# Side-chain changes in an antibody Fv against bleomycin resistance protein

The starting design was an antibody Fv that had no settled position on its target, a bacterial bleomycin resistance protein. All structures and outcomes described here were computed, and none was measured.

Target sequence: MFRRATPVLRSADYARSRKFYTEQLGFNVVEEGGDPARFGILERDRAVIFIDSWHDGPGAKQKGWNAYFHLENLKAFHSELTAAGAPIVRDPEKTNYGMLEMEVMDPDGNVICFGQELSG

Starting design: VH: EVQLVQSGAEVKKPGSSVKVSCKASGGDFSESTISWVRQAPGQGLEWMGVILIILGHTNYAQKFQGRVTITADESTSTAYMELSSLRSEDTAVYYCARRNLVIYGTKRVFYWGQGTLVTVSS VL: NFMLTQPHSVSESPGKTVTISCTRSSGSIKPKSLQWYQQRPGSAPTTVIYDASKRASGVPDRFSGSIDSSSNSASLTISGLKTEDEADYYCQSYKFIATDNVFGGGTKLTVL

The two are predicted to dock like this:
Amino acid sequence: MFRRATPVLRSADYARSRKFYTEQLGFNVVEEGGDPARFGILERDRAVIFIDSWHDGPGAKQKGWNAYFHLENLKAFHSELTAAGAPIVRDPEKTNYGMLEMEVMDPDGNVICFGQELSG
Amino acid sequence: EVQLVQSGAEVKKPGSSVKVSCKASGGDFSESTISWVRQAPGQGLEWMGVILIILGHTNYAQKFQGRVTITADESTSTAYMELSSLRSEDTAVYYCARRNLVIYGTKRVFYWGQGTLVTVSS
Amino acid sequence: NFMLTQPHSVSESPGKTVTISCTRSSGSIKPKSLQWYQQRPGSAPTTVIYDASKRASGVPDRFSGSIDSSSNSASLTISGLKTEDEADYYCQSYKFIATDNVFGGGTKLTVL
């Protein structure tokens, strides 16, 4: 039985990523590694992410979505992010597969998609 | 329940290497760290290094940098510590200690292996 | 780099209370990275307190831990001392996910 999946998001600057995910996306830091810190485990509700800067190197290397999160009220989250000044790169938009989605880009170029199911 | 079972005692000559194993059971091996800690006779606990298993990241104490290598094999749920260029002052009991990552309230408790005596003598 | 300083030994009579201190030399002591271990002669350490004040499974409630921010120290308190509590006690701190671990020098508890 699968227990969970946890996105690992590459960061070239851990402190910058921690600031972004905590201050603009409302995540909480639950674990960190290194001195200075170079790795973190962050969570919000049921979502858990790793921010990995353990080795030197560039940030995101993958085009497209680096993670996809399902949530229950995308419009409320969009309002929260707008008030926090988060860099929304695609505003809420209906898809042909029954989702309302938006996209956010972190400082390392990781793209995070947030989706809400519309069939209900 | 978390259990750690280490390999048996070893007697080594100066200049050689030793590799101690630590087989874990219980919990999710990949979502944990394994530290190695040693205790020379009559002395306190001395941290050697750690591995974050799921990503393979390691961090070593300065004293052991260059002589210690910590690895893990997820398929067998086993961590290893290899110490090279052994000296008589490396004679100690070597412990592995496991801590699960904090996900959904998992407790930050360290679980210890039984220890492995490594004796370095000429 | 920081050090954790513990008294070398403490002793007390059965039924009494003992407190073992653990003082951090630099940087603020942090609850989520502070552990206490018990080690009986010939045995591996076992966790008694984690997160500075939480008891590990099976540890009697007469064991307690606390932090004093003003002295930058942690304390392990054992009330109702029993002869079985005679052991070495170590505090430990680490900077994050078990990196840069530091152990205190250990405290030998004698129950007379």
């Amino acid at each position: 039985m699968f227990r969970r999946a946890t996105p690992v998001l590459r960061s070239a600057d851990y402190a910058r990523s921690r600031k972004f995910y905590t201050e603009q996306l409302g995540f909480n830091v639950v674990e960190e590694g290194g001195d200075p810190a170079r790795f973190g485990i962050l969570e919000r509700d049921r979502a858990v992410i790793f921010i990995d800067s353990w080795h030197d190197g560039p940030g995101a290397k993958q085009k497209g979505w680096n993670a996809y999160f399902h949530l229950e009220n995308l419009k409320a989250f969009h309002s929260e992010l707008t008030a926090a000044g988060a860099p929304i790169v695609r505003d809420p938009e209906k898809t042909n597969y029954g989702m309302l989605e938006m996209e956010v880009m972190d400082p390392d170029g990781n793209v995070i998609c947030f989706g809400q199911e519309l069939s209900g | 329940e978390v259990q750690l079972v280490q390999s048996g005692a070893e007697v080594k000559k100066p200049g050689s290497s030793v590799k101690v194993s630590c087989k874990a059971s219980g919990g999710d091996f990949s979502e944990s760290t394994i530290s190695w800690v040693r205790q020379a006779p009559g002395q306190g606990l001395e941290w050697m290094g750690v591995i974050l298993i799921i990503l393979g990241h390691t961090n070593y104490a300065q004293k052991f940098q260059g002589r210690v290598t910590i690895t893990a094999d997820e398929s067998t749920s086993t961590a290893y510590m290899e110490l090279s260029s052994l000296r008589s002052e490396d004679t100690a009991v070597y412990y592995c200690a496991r801590r699960n990552l904090v996900i959904y309230g998992t407790k930050r408790v360290f679980y210890w292996g039984q220890g492995t005596l490594v004796t370095v003598s000429s | 780099n920081f050090m954790l300083t513990q008294p070398h030994s403490v002793s007390e009579s059965p039924g009494k209370t003992v407190t073992i201190s653990c003082t951090r030399s630099s940087g603020s002591i942090k609850p989520k990275s502070l552990q206490w271990y018990q080690q009986r002669p010939g045995s591996a350490p076992t966790t008694v307190i984690y997160d500075a004040s939480k008891r590990a499974s099976g540890v009697p409630d007469r064991f307690s831990g606390s932090i004093d921010s003003s002295s930058n120290s942690a304390s392990l308190t054992i009330s109702g001392l029993k002869t079985e509590d005679e052991a070495d006690y170590y505090c430990q701190s680490y900077k994050f996910i078990a990196t840069d671990n530091v152990f205190g020098g250990g405290t030998k508890l004698t129950v007379l």

The prefixes H: and L: mark the antibody's heavy and light chains, and residues without a prefix belong to the target. Numbering is sequential along each chain and follows no antibody scheme. Each mutant was made from, and compared with, the working design, meaning the best one up to that point.

## H:D28E/H:I103W/L:I97N

The triple change H:D28E/H:I103W/L:I97N was predicted to diminish binding. It lengthened an acid in CDR-H1, put a bulky ring into CDR-H3 and made a CDR-L3 position polar. Neither design had a reliable pose, so contacts could not explain the result.

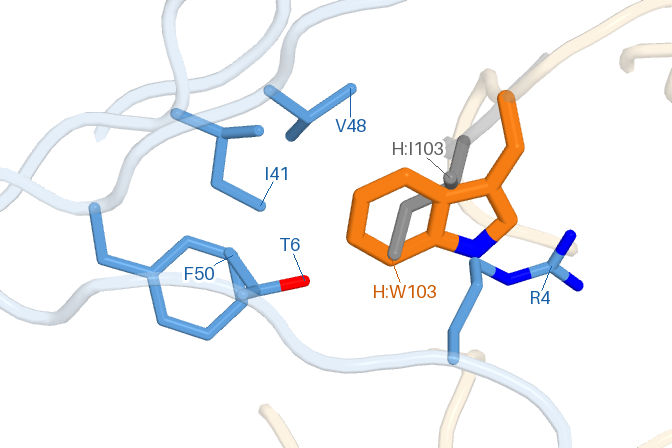
H:I103W near R4, I41, V48 and F50, with the old side chain gray, the new one orange and target residues blue, as in all close-ups. The close-ups each come from a single predicted structure, whose polar contacts are dashed; the text follows the consensus of the predictions, so the two can differ.

## H:I103Q

H:I103Q was also predicted to diminish binding. Glutamine replaced a branched hydrocarbon with a polar amide, which is harder to bury, but the pose remained too uncertain to show a cause.

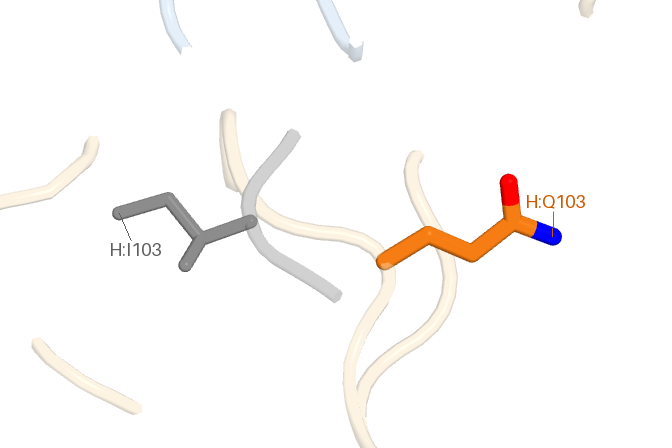
H:I103Q, with the old binder laid onto the new pose and no target residue close enough to draw.

## H:I103W

On its own, H:I103W diminished predicted binding, again without a dependable pose. Tryptophan is hydrophobic like isoleucine, so size or shape may have mattered here as well as polarity.

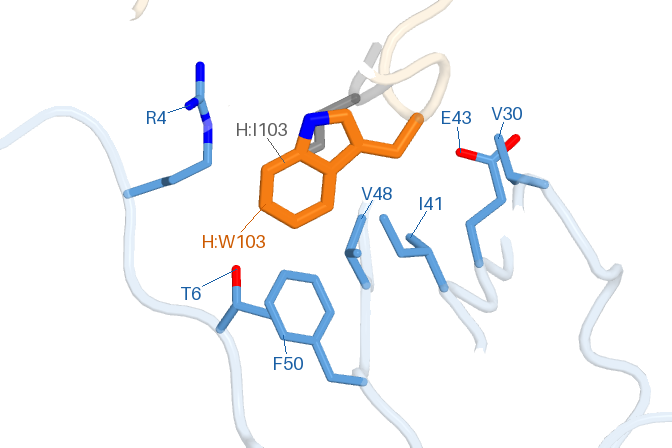
H:I103W among R4, I41, E43, V48 and F50.

## H:L55Y/H:R99S/L:F96W

Modelled binding diminished with H:L55Y/H:R99S/L:F96W, and the start remained the working design. This mutant enlarged side chains in CDR-H2 and CDR-L3 and removed a positive charge from CDR-H3. Its placement was unresolved, and no single change could be blamed.

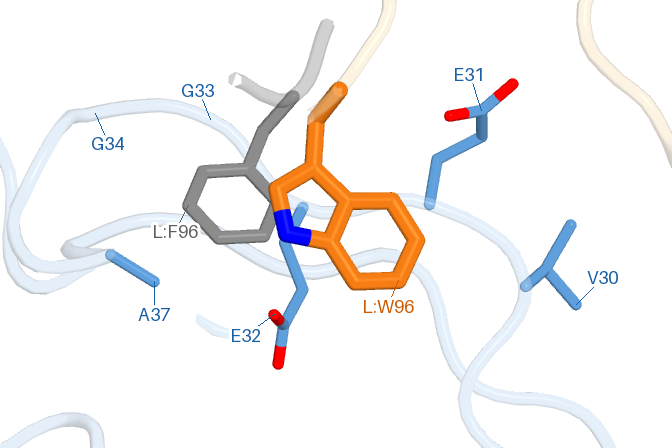
L:F96W beside the stretch from V30 to G34, and A37.

## H:V102P

H:V102P was predicted to boost binding and was carried forward. The Fv now took a defined position, with H:P102 resting against E31 on a target strand. Proline restricts the backbone, so it may have held CDR-H3 in a shape suited to this surface.

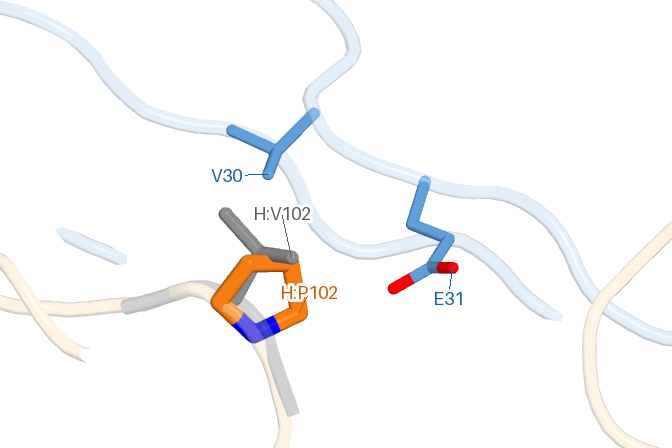
H:V102P next to V30 and E31.

## L:F96L

L:F96L boosted predicted binding and joined the working design. The phenylalanine in CDR-L3 had lain against E32 and G33, and leucine kept both contacts while adding A37. Elsewhere, H:I103 reached I41 and L:T99 reached D35. Glycine leaves the target's backbone exposed, and the smaller leucine perhaps let the loop settle against it more closely.

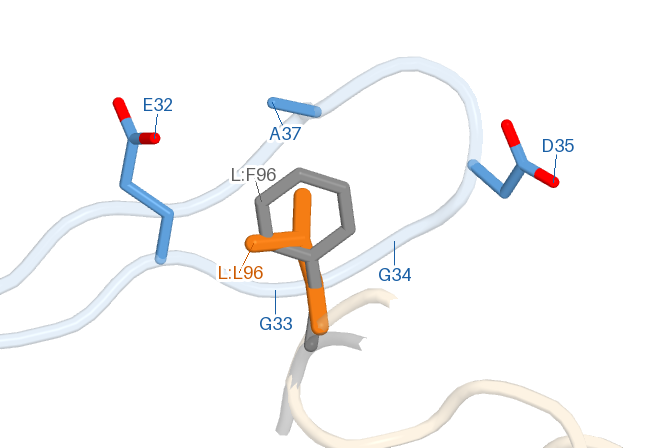
L:F96L against E32, G33, G34, D35 and A37.

## H:R99K

H:R99K was predicted to diminish binding sharply. The arginine had formed a salt bridge with E31, and with lysine the Fv could no longer be placed reliably. Because the charge was unchanged, arginine's reach and its broad, hydrogen-bonding guanidinium group probably mattered.

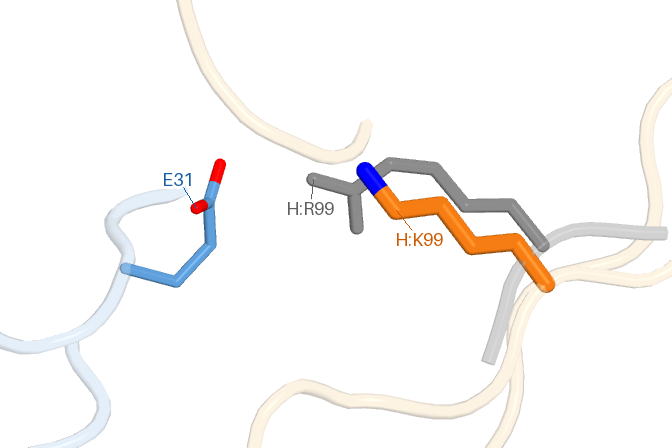
H:R99K beside the target's E31.

## H:R108W

With H:R108W, computed binding was greatly diminished. This CDR-H3 arginine had also paired with E31, besides hydrogen-bonding to the backbone of V30. Tryptophan offers no charge to an acidic partner, which may explain why the mutant lost its defined pose.

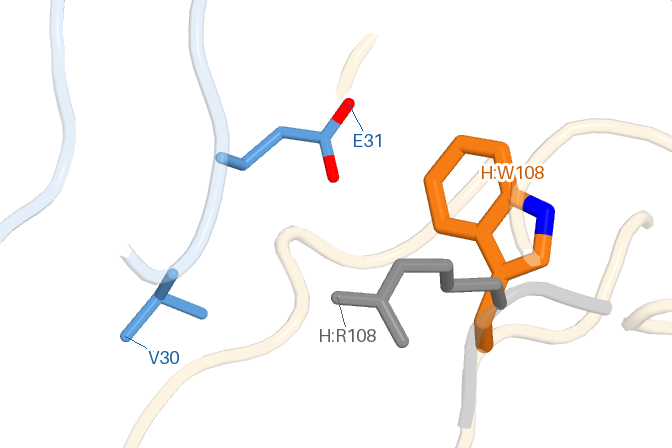
H:R108W near V30 and E31.

## H:I103E

H:I103E severely diminished predicted binding. Isoleucine had sat on I41, V48 and F50, a hydrophobic patch on the target's strands, whereas the mutant had no clear placement. The likely cost was burying a carboxylate against nonpolar side chains.

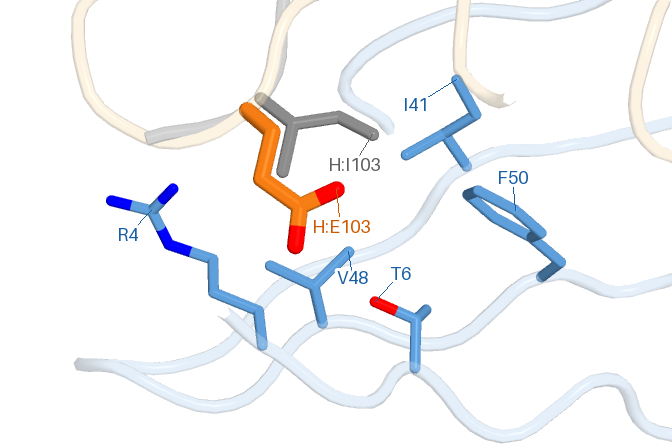
H:I103E laid onto the earlier design's pose, near R4, I41, V48 and F50.

## H:H57Y

H:H57Y left predicted binding about the same, and histidine stayed. Both side chains hydrogen-bonded to D52 and leaned on W54 from CDR-H2. Tyrosine also touched the target's H55 and bonded to its backbone, so extra contacts did not necessarily make a better design.

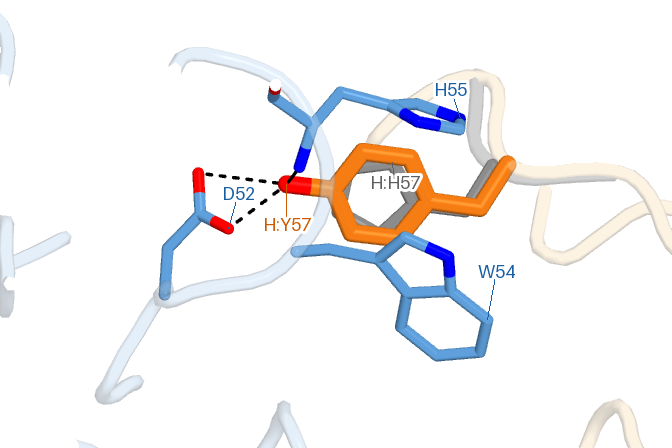
H:H57Y with the target's D52, W54 and H55.

## H:Y104L

A boost in predicted binding came with H:Y104L, which was kept. Tyrosine had contacted R4 and V48. Leucine lay against R46 and V48, its backbone hydrogen-bonded to E43, and the neighboring H:I103 picked up R4.

The smaller side chain may have seated CDR-H3 better. The gain came despite three losses: the bond from H:H57 to D52, the contact of H:P102 with V30, and the salt bridge from H:R108 to E31.

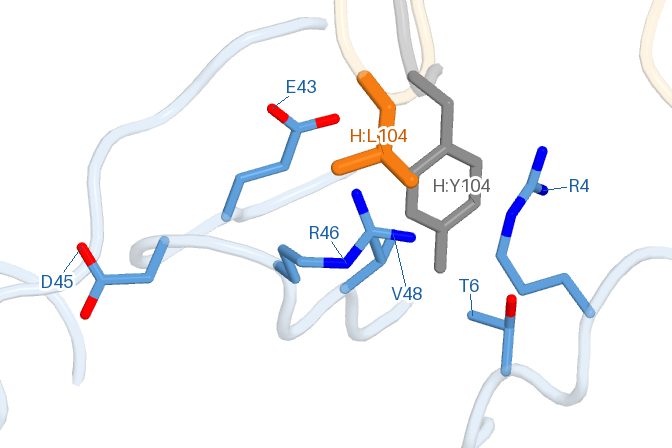
H:Y104L among R4, E43, R46 and V48.

## H:H57T/H:R99K/L:T99V

H:H57T/H:R99K/L:T99V was predicted to diminish binding greatly. Beforehand, H:H57 had touched W54, H:R99 had paired with E31, and L:T99 had rested on G34 and D35. Afterward, no trustworthy pose remained. H:R99K had been damaging alone and could account for the result, leaving the other two changes untested individually.

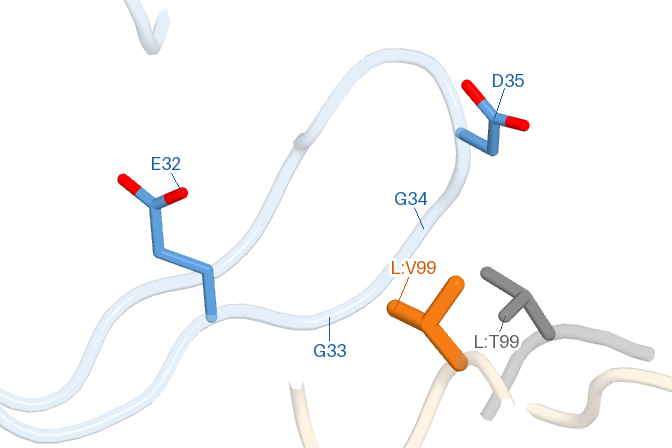
L:T99V beside E32, G33, G34 and D35.

## H:I54L/H:R108Y/L:T99S

Computed binding also diminished steeply with H:I54L/H:R108Y/L:T99S. The original residues had met F50, the V30 backbone and the G34–D35 loop, respectively, and the mutant's position was uncertain. The result resembled the earlier aromatic replacement of H:R108, although the accompanying changes may have contributed.

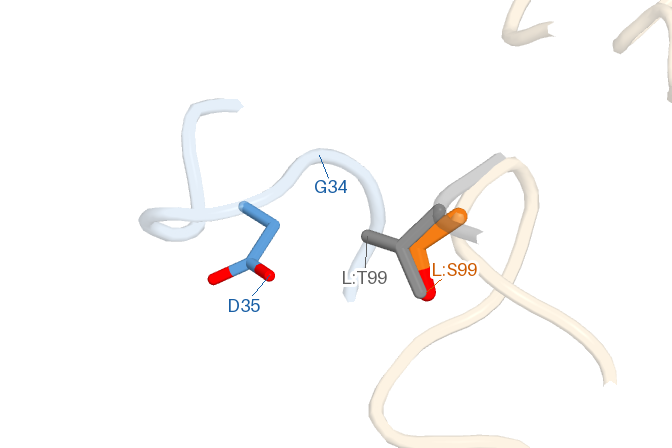
L:T99S next to G34 and D35.

## L:S33E/L:A98S/L:D100N

L:S33E/L:A98S/L:D100N was predicted to boost binding, and all three changes were carried forward. L:A98 had touched W54, whereas serine hydrogen-bonded to D35. L:N100 just grazed D35, where aspartate had made no lasting contact, and neither L:S33 nor L:E33 in CDR-L1 engaged the target steadily.

The three contacts lost with H:Y104L returned, while packing was lost between H:I103 and I41, L:K95 and D35, and L:L96 and A37. Adding a hydroxyl and removing a negative charge near D35 plausibly suited that acidic loop, but no mutant separated the changes.

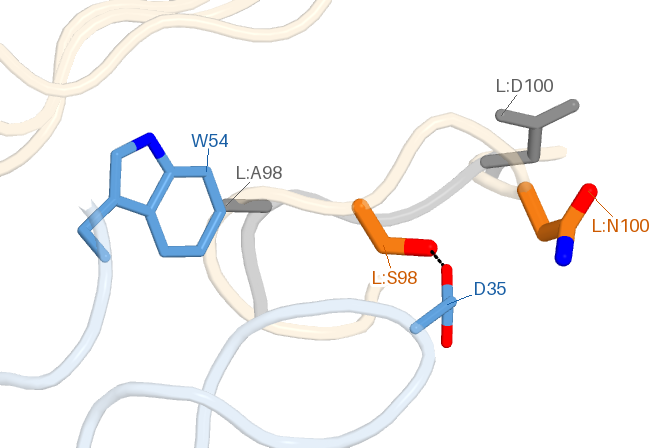
L:A98S and L:D100N near D35 and W54.

## H:I103W in the updated working design

Tried in this new background, H:I103W strongly diminished predicted binding. Tryptophan retained isoleucine's contacts with R4, V48 and F50 and added I41, so the contacts did not explain the loss. The large, rigid ring may have fitted the patch poorly despite touching more of it.

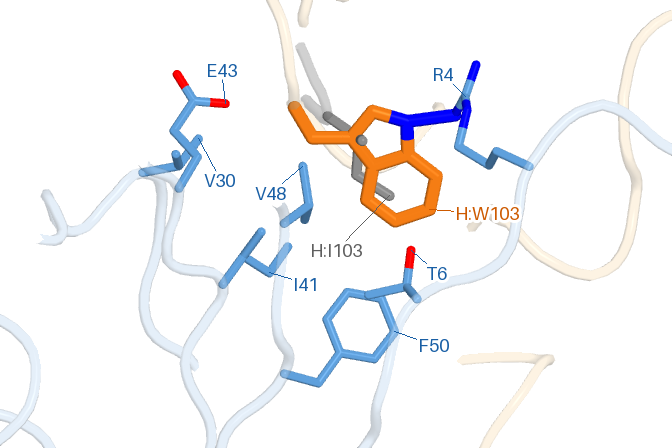
H:I103W surrounded by R4, V30, I41, V48 and F50.

## H:P102M/H:L104F/L:I97Y

H:P102M/H:L104F/L:I97Y was predicted to diminish binding by a wide margin. H:M102 exchanged proline's packing on V30 and E31 for a backbone hydrogen bond to E31. H:F104 kept leucine's contacts and also pressed on R4 and E43, while L:Y97 met the same G33, F39 and W54 as isoleucine had.

Elsewhere, H:H57 shifted from D52 to the target's H55, H:E31 gained packing against R4, H:R108 lost its salt bridge and L:L96 left E32. Removing the proline while adding two rings may have shifted the whole interface.

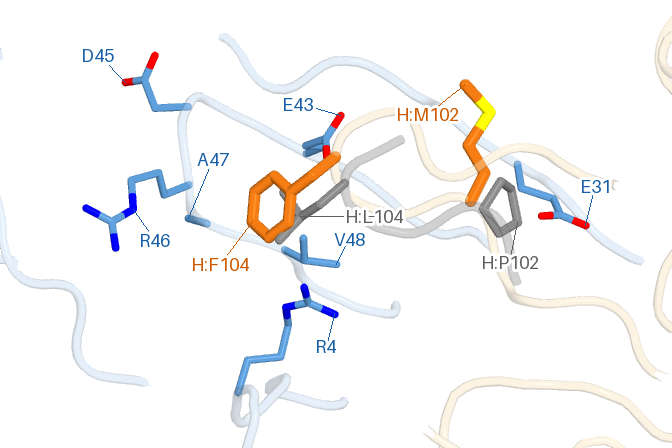
H:L104F and H:P102M near R4, E31, E43, R46 and V48.

## H:I54V/H:L55H/L:L96I

Modelled binding was much diminished by H:I54V/H:L55H/L:L96I. H:V54 kept F50 and added F39, while H:H55 kept F39 but traded V8 for W54. L:L96 had covered E31, E32, G33 and F39 and made a backbone-to-backbone hydrogen bond with G34, yet isoleucine touched only E31.

Although L:I97 gained G34, the bonds from H:H57 to D52 and L:S98 to D35 disappeared, and H:I103 left F50. Branching close to the backbone in L:I96 might have displaced CDR-L3, but the CDR-H2 changes could equally have been responsible.

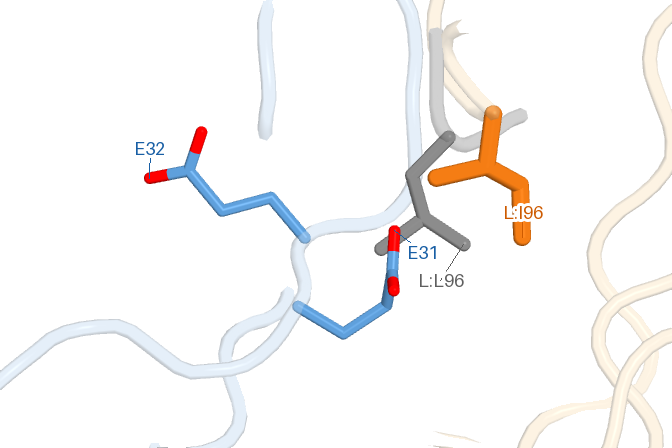
L:L96I near E31 and E32, with the old binder laid onto the new pose.

## The final design

The best design combined H:V102P/H:Y104L with L:S33E/L:F96L/L:A98S/L:D100N. It was predicted to bind far better than the start, and its interface was modelled with moderate confidence.

Final design: VH: EVQLVQSGAEVKKPGSSVKVSCKASGGDFSESTISWVRQAPGQGLEWMGVILIILGHTNYAQKFQGRVTITADESTSTAYMELSSLRSEDTAVYYCARRNLPILGTKRVFYWGQGTLVTVSS VL: NFMLTQPHSVSESPGKTVTISCTRSSGSIKPKELQWYQQRPGSAPTTVIYDASKRASGVPDRFSGSIDSSSNSASLTISGLKTEDEADYYCQSYKLISTNNVFGGGTKLTVL

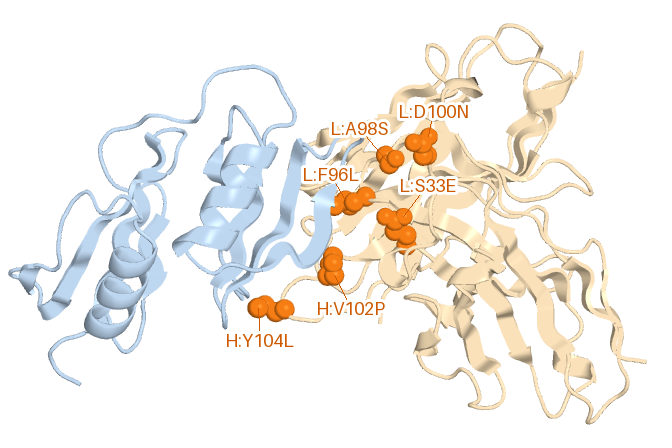
The whole final complex, with the target pale blue, the binder pale orange and side chains that differ from the start as orange spheres.

## What this target wants from a binder

The predictions favored aliphatic side chains over the target's hydrophobic strands. H:L52, H:I54 and H:L55 together covered V8, F39 and F50, while H:L101, H:I103 and H:L104 covered I41, V48 and F50. Proline was preferred at H:102, against V30 and E31.

Around that patch, they favored specific polar partners: arginines at H:99 and H:108 for E31, and histidine or tyrosine at H:57 for D52 and W54. H:E31 added a salt bridge with R4. In CDR-L3, the preferred arrangement laid L:L96 along E31 to G34, set L:I97 against F39 and W54, and offered L:K95 and L:S98 to D35.

The predictions argued against glutamine, glutamate or tryptophan at H:103, lysine at H:99 and aromatic replacements at H:108. At H:104 and L:96, leucine was favored over the original aromatic rings, suggesting that fit mattered more on this surface than bulk or additional contacts.